Client: Which surface of Txe, a plasmid-encoded bacterial toxin, does this nanobody cover?

The target sequence is: MIEIFWGDYFKKRYKKWFQKNQNLANIFEMRVTEFSTNPFNPVLKTHSLSGRLSGCWAFRINYKFRIIFRFLDENKTKVQLIDIGSHGEVY

The starting nanobody is: DVQLVESGGGLVQPGGSLRLSCAASGRTSSIYTMGWFRQAPGKEREFVVAINTLGLKLDAVSLEGRFTISRDNAKNTVYLQINSLRPEDTAVYYCASSTRRGIFRFVEPEYVDYWGQGTLVTVSS

A model of the two together, with the target as the first chain:
């Protein structure tokens, strides 16, 4: 499984998101667990980003919400979570 | 209902490594998340790393991956491997566990159900 790193910015974004979306907490943990097992599982729709988010990637929690992240190593065994939200909130 | 006992703390030199252990006893089948926090002198207790029953690991990015959690389910024990030790890593290290789901809430001390008594790590300056 890959290791998930989070910092103060993502911690703040997650707390705000969770306060509004408590009903999605179990789905969130399930999706991050699936991501850590296989980040390219087709269900997650993991893809690289361009433009101002070049170097970052995204995967979906559900139809509305996604997580922005980056890989920390060449072997893709460690990731940093950067942001969470809907399409308009994170892109 | 759950007792956590840390061991392995001590005095080390900068750049060194240390391995902490936390043995759980009691109602260990109820544990969902185990992990480590630390408290430096004059600071609040802060999250270091955690692992849940599904094997998901969560690390504080500020610690730059120098802290690695592992689990031995047969012994109900988690380990913390600390590498490239720095003077600012001097702290009391606490084992922590929770019976509640939500490893991402575990990063807040108020969501911890059981604490160990702590083990001191001192990195000489």
């Amino acid at each position: 499984m890959i290791e998930i790193f989070w910092g103060d910015y993502f911690k703040k974004r997650y707390k705000k998101w969770f306060q509004k979306n408590q009903n999605l907490a179990n789905i969130f943990e399930m999706r991050v667990t699936e991501f850590s097992t296989n980040p390219f599982n087709p269900v997650l729709k993991t893809h690289s980003l361009s433009g101002r988010l070049s170097g970052c990637w995204a995967f979906r929690i559900n139809y509305k919400f996604r997580i922005i992240f980056r890989f920390l190593d060449e072997n893709k065994t460690k990731v940093q979570l950067i942001d969470i939200g809907s399409h308009g909130e994170v892109y | 209902d759950v007792q956590l006992v840390e061991s392995g703390g001590g005095l080390v030199q900068p750049g060194g490594s240390l391995r902490l252990s936390c043995a759980a006893s009691g109602r260990t089948s109820s544990i969902y998340t185990m992990g480590w926090f630390r408290q430096a002198p004059g600071k609040e207790r802060e999250f270091v790393v955690a692992i849940n029953t599904l094997g998901l690991k969560l690390d504080a990015v500020s610690l730059e991956g120098r802290f690695t959690i592992s689990r031995d389910n047969a012994k109900n024990t988690v380990y913390l491997q600390i590498n490239s030790l720095r003077p600012e890593d001097t702290a009391v290290y606490y084992c922590a566990s929770s019976t509640r789901r939500g490893i991402f809430r575990f990063v807040e001390p108020e969501y911890v159900d059981y604490w160990g008594q702590g083990t001191l790590v001192t990195v000489s300056s």

Consultant: It covers the target's strand from E3 to W6 and the neighbouring helices, which carry K11, Y14, K15, F18, F28, E29 and V32. CDR2 pairs with the strand, while CDR3 reaches the helices. All structures and binding outcomes here are computed, not measured. Numbering runs sequentially along each chain, without an antibody scheme, and every swap is in the binder.

Client: True or false: with T33I/E108D, predicted binding falls below that of the starting design.

Consultant: False; it is about the same, so the start stays. Binder position 33, in CDR1, has no stable contact either way. In CDR3, E108 forms salt bridges with target K11 and K15, while the shorter aspartate reaches only K15.

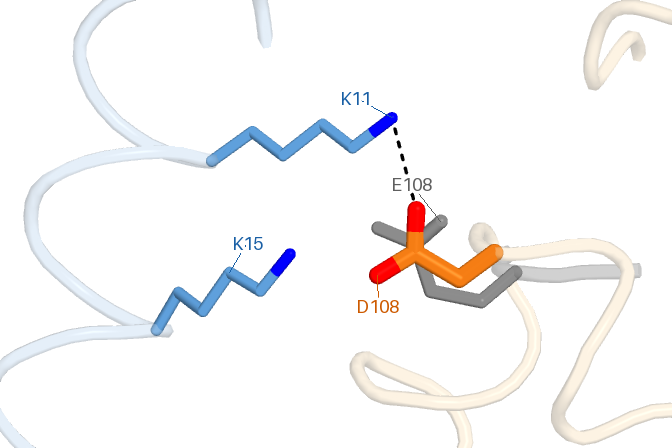
E108D beside target K11 and K15, with the old side chain gray, the new one orange and target residues blue. Each close-up shows one of several predicted models, with close polar atoms joined by dashes; the text goes by what most predictions agree on, which may be fewer bonds.

Client: Judge the F104Y step: does predicted binding drop?

Consultant: Yes, steeply. F104 in CDR3 nestles among target W6, Y14, F28 and V32. With tyrosine, no reliable pose emerges, so I can only infer that this greasy pocket resists a hydroxyl.

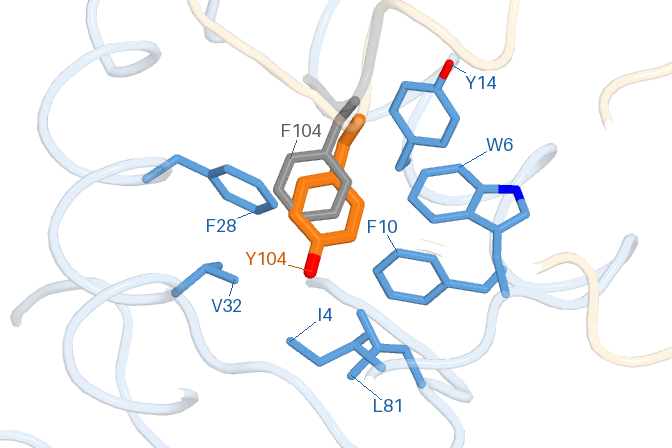
F104Y with target I4, W6, F10, Y14, F28, V32 and L81.

Client: Does K57E gain or lose predicted affinity?

Consultant: Neither, and it is not kept. K57 in CDR2 makes a backbone hydrogen bond with target I4. The glutamate variant docks differently, pairing E57 with target K11 and K15 and bonding to Y14, so it says little about the original pose.

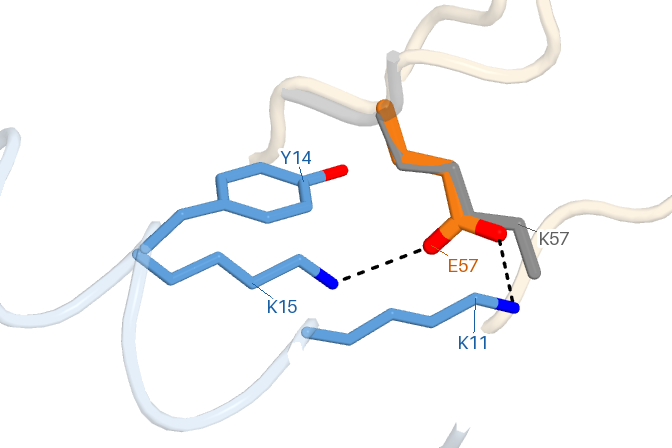
K57E near target K11, Y14 and K15, with the old binder laid onto the new pose.

Client: Is V107I bad news for binding?

Consultant: No, the prediction is neutral, so valine stays. V107 in CDR3 rests against target W6, and isoleucine also reaches K11. Binder F104 trades target W6 for F10, one of several shifts that seem to cancel out.

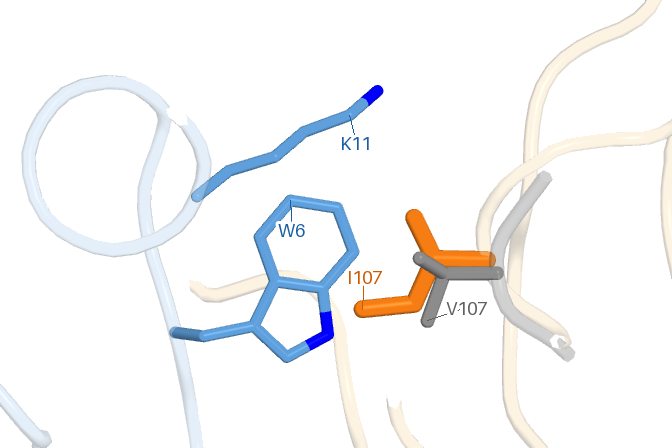
V107I beside target W6 and K11.

Client: Verdict on L56F?

Consultant: Detrimental, by prediction. L56 in CDR2 touches target V32, and phenylalanine spreads onto I4, T33 and S36 too. However, binder N52 and I103 lose their hydrogen bonds to target E29. The larger ring may nudge those partners apart.

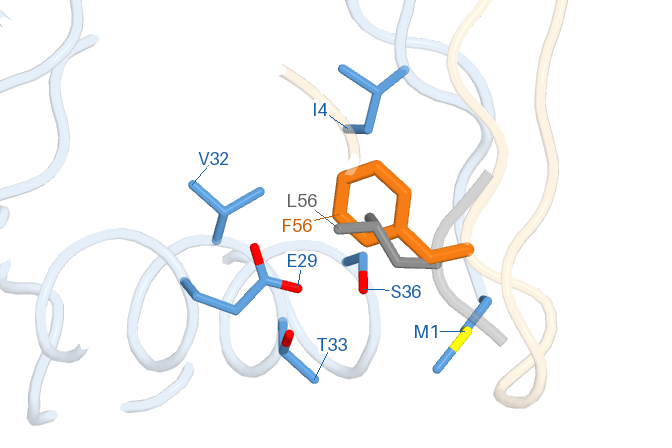
L56F with target M1, I4, E29, V32, T33 and S36.

Client: True or false: Y32W/K57R weakens modelled binding.

Consultant: False; it holds level, and the start remains the best design so far. In CDR1, tryptophan gives up Y32's hydrogen bond and packing with target E29. R57 leans on target E3 in place of the backbone bond to I4. Either those losses are minor or the changes offset each other.

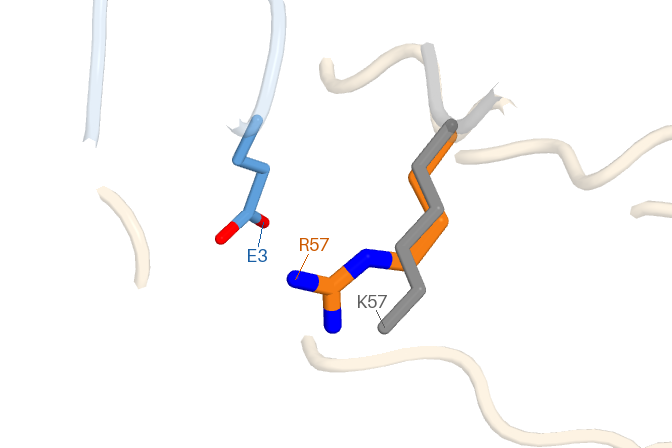
K57R beside target E3.

Client: Judge L58E: does computed binding fall?

Consultant: Yes, a long way. L58 in CDR2 lies against target I4 and W6. With glutamate, the binder adopts another pose, where E58 pairs with target K11 and K15. A charge probably cannot replace leucine on that hydrophobic patch.

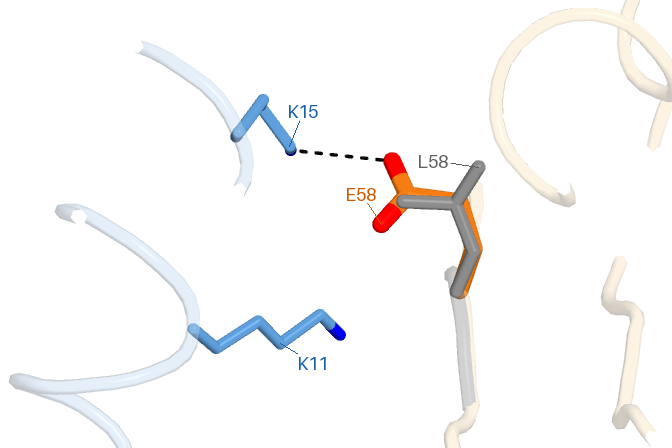
L58E near target K11 and K15, with the old binder laid onto the new pose.

Client: Tell me whether I103H gains or loses affinity.

Consultant: It is predicted to lose affinity. This CDR3 position keeps its backbone hydrogen bond to target E29, but binder L58 loses target W6, and binder L56 slides from target V32 to I4. The cost may come indirectly, from altered seating.

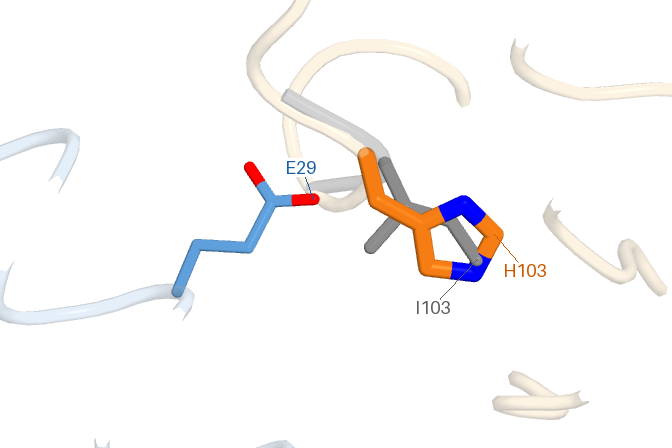
I103H beside target E29.

Client: Frankly, is Y32I bad news?

Consultant: No, predicted binding is about unchanged, and tyrosine stays. Isoleucine drops the hydrogen bond and packing with target E29, while binder F104 picks up target L81. Y32's contacts look dispensable.

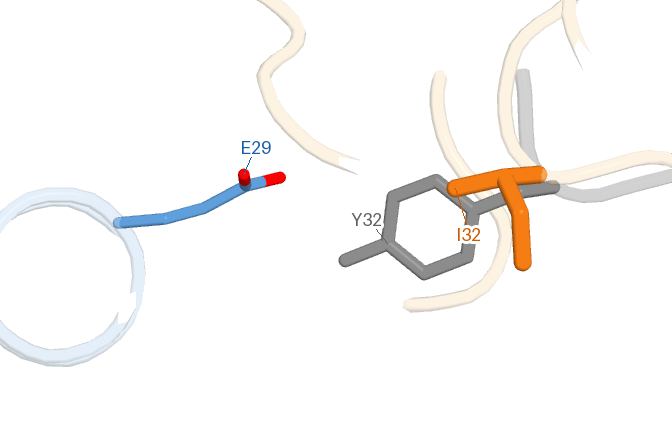
Y32I beside target E29.

Client: Verdict on L54K/E108D?

Consultant: Beneficial in the prediction, making this the best design so far. In CDR2, L54 rests on target T33, whereas K54 only grazes target M1. D108 gives up the salt bridges and just brushes target K15. These thinner contacts do not explain the gain, and neither swap is tested alone.

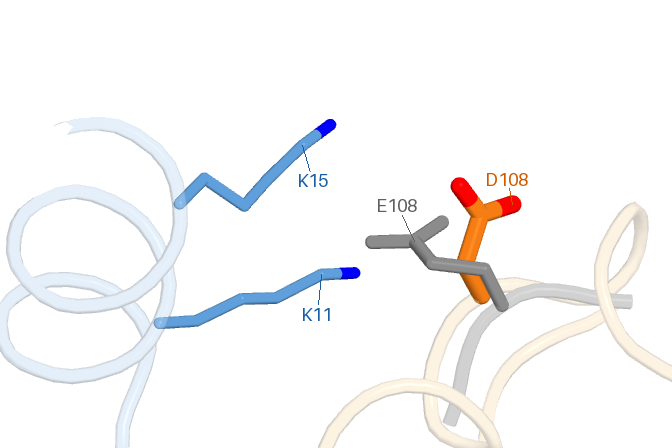
E108D with target K11 and K15.

Client: True or false: adding K57I/F104I lowers predicted binding.

Consultant: True, and severely. I57 adds packing with target E3 and a backbone bond to I4. I104 stays in the pocket and touches target E29 but misses W6, and binder N52 loses its bond to E29. I suspect the missing aromatic ring, though the swaps cannot be separated.

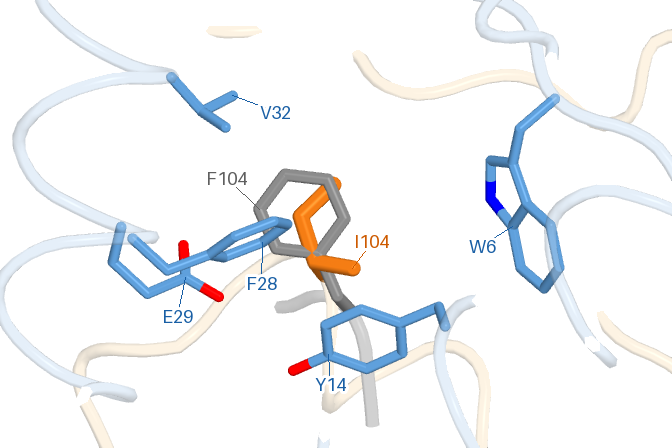
F104I with target W6, Y14, F28, E29 and V32.

Client: Judge D59G: does binding drop?

Consultant: No, it is predicted to climb, and this becomes the best design so far. D59 in CDR2 lies against target E3 and F5, with its negative charge close to E3's. Glycine keeps the backbone hydrogen bonds to target I4 and W6. Removing the side chain plausibly relieves repulsion and lets the strands settle together.

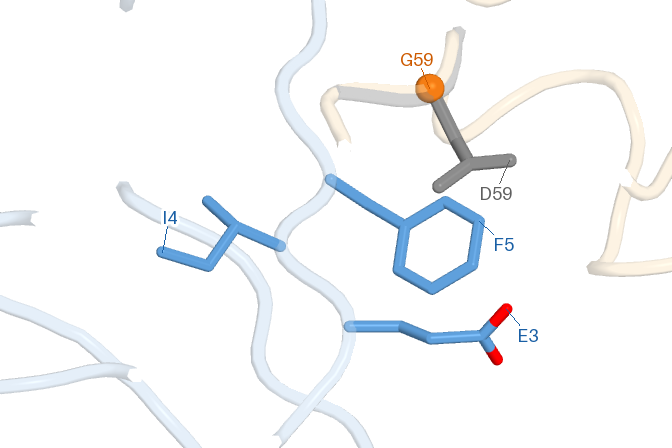
D59G beside target E3, I4 and F5.

Client: Does D108P gain or lose affinity?

Consultant: It loses predicted affinity. The faint contact with target K15 disappears, as does binder G102's backbone bond to target E29. Proline restricts the backbone, so it may distort CDR3 here.

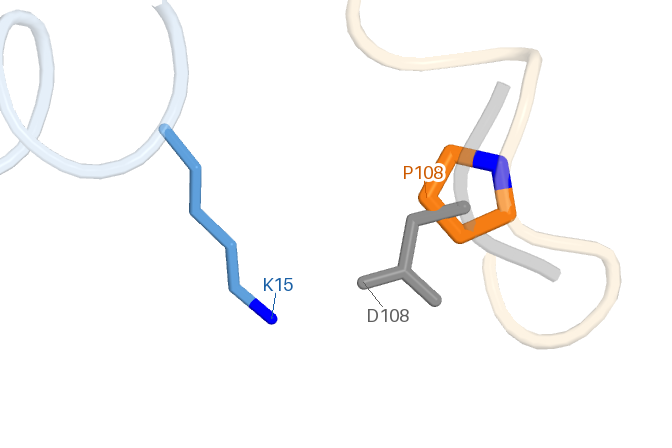
D108P near target K15.

Client: Is V107P bad news, then?

Consultant: No, good news: modelled binding rises, and it joins the best design so far. Proline keeps target W6 and lets go of K11, while binder F104 gains target F10. That gain also appears with the neutral V107I, so proline's advantage may lie in steadying the loop.

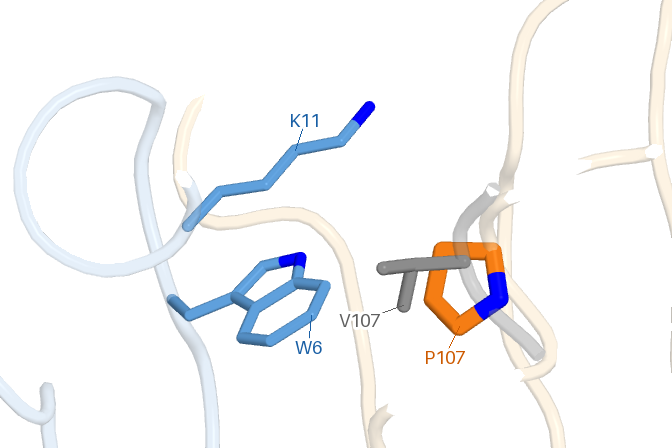
V107P with target W6 and K11.

Client: Verdict on R105L/P107V?

Consultant: Detrimental, as computed. In CDR3, L105 meets target F18 just as arginine does. V107 regains target K11, while binder F104 loses target F10 and L81. Undoing the proline could account for the decline, so leucine's own effect is unclear.

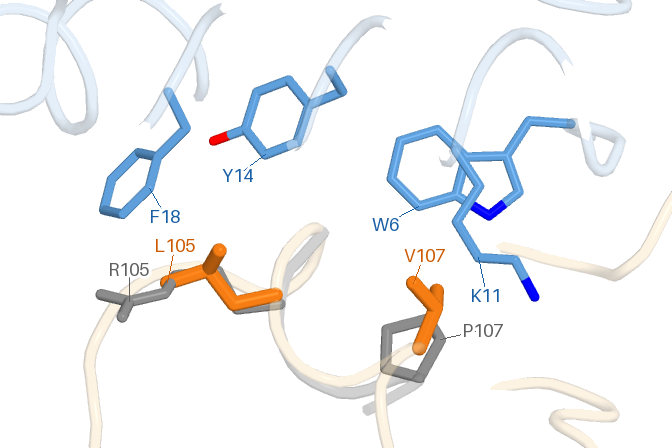
R105L/P107V with target W6, K11, Y14 and F18.

Client: True or false: F104Y, on the best design so far, reduces predicted binding.

Consultant: True, by a wide margin. This time tyrosine is placed in the pocket, losing target F10 and gaining I4, while binder Y32 loses its packing with target E29. Burying a hydroxyl among nonpolar side chains is the likely cost.

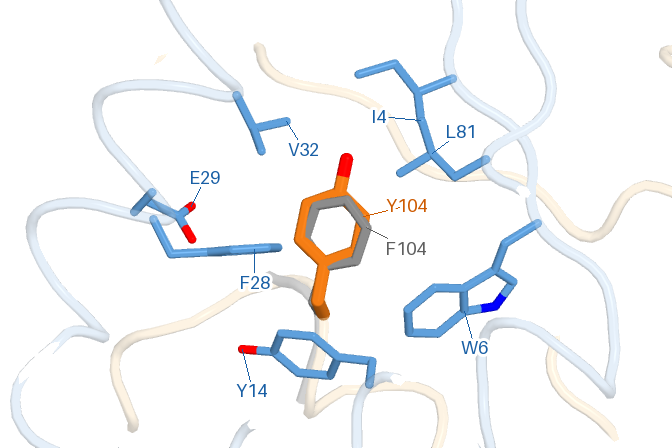
F104Y with target I4, W6, Y14, F28, E29, V32 and L81.

Client: Judge I103N: does modelled binding slip?

Consultant: Yes, it drops. The backbone bond to target E29 fades to a glancing contact, and binder N52 loses its bond there too. New contacts from binder K57 and R101 do not compensate. Since histidine also does worse, isoleucine may help hold the loop's shape.

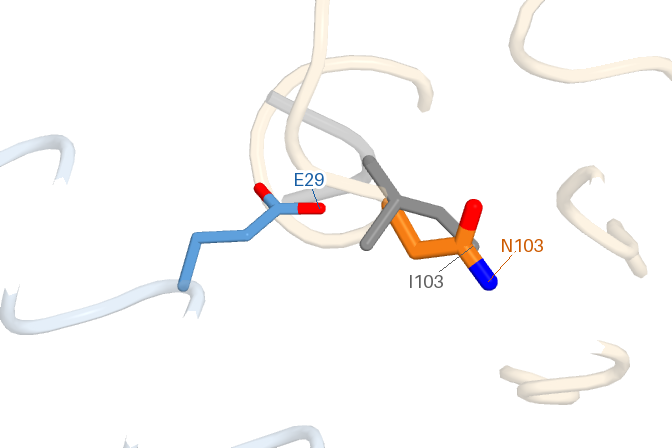
I103N beside target E29.

Client: Tell me whether G55D/L58N gains or loses affinity.

Consultant: It is predicted to lose a great deal. Position 55 in CDR2 only skims target M1 either way. N58 keeps target W6 but loses I4, and binder F104 loses target F10 and L81. That fits a need for hydrophobicity at 58, although replacing the flexible glycine could also hurt.

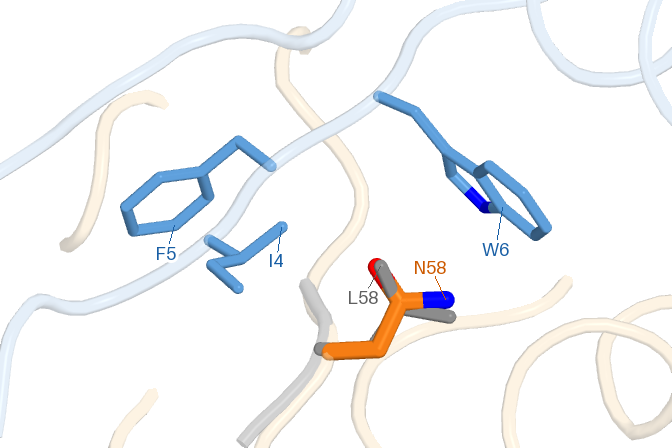
L58N beside target I4, F5 and W6.

Client: Be straight: is G59R bad news?

Consultant: Yes, predicted binding suffers badly. Arginine keeps the backbone bonds, lies against target F5 and forms a salt bridge with E3. Yet binder L56 loses target V32, and binder F104 loses target F10 and L81. Glycine beats both charges, which suggests that small size or backbone freedom matters more than charge pairing.

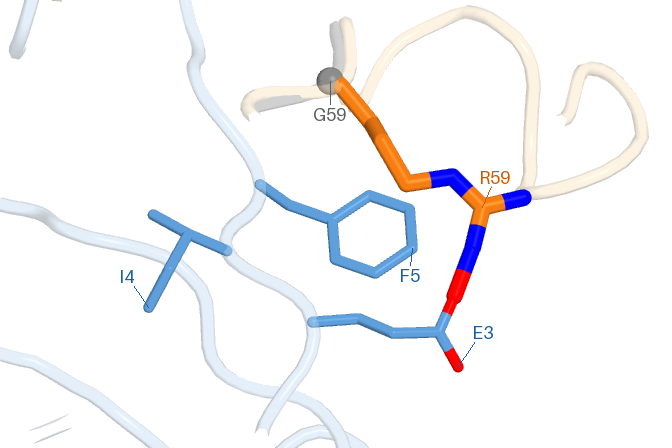
G59R beside target E3, I4 and F5.

Client: Which design comes out best overall?

Consultant: The one carrying L54K/D59G/V107P/E108D. It is predicted to bind far better than the start, with a confidently modelled interface.

Its sequence is: DVQLVESGGGLVQPGGSLRLSCAASGRTSSIYTMGWFRQAPGKEREFVVAINTKGLKLGAVSLEGRFTISRDNAKNTVYLQINSLRPEDTAVYYCASSTRRGIFRFPDPEYVDYWGQGTLVTVSS

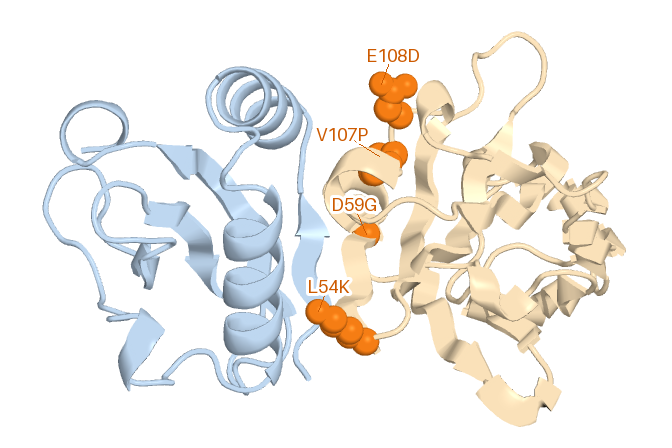
The whole final complex, with the target pale blue, the binder pale orange and side chains that differ from the start as orange spheres.

Client: So what does this target want from a binder?

Consultant: The predictions favor backbone pairing with the target's strand, through binder G59 to I4 and W6 and binder V61 to W6, with hydrophobic L58 alongside. They favor phenylalanine at binder 104, filling the pocket of target W6, F10, Y14, F28, V32 and L81. Proline suits binder 107, against target W6, and leucine suits binder 56, against target V32. Binder R105 covers target F18, while binder N52 and the backbone of G102 and I103 bond to target E29, with isoleucine preferred at 103.

They disfavor a hydroxyl at binder 104, polar side chains at 58 or 103, a large ring at 56, either tested charge at 59, and proline at 108. Binder positions 32 and 57 look tolerant, and salt bridges to target K11 and K15 look optional. Extra contacts alone are a poor guide: the predictions favor a well-seated strand and a snugly filled hydrophobic pocket.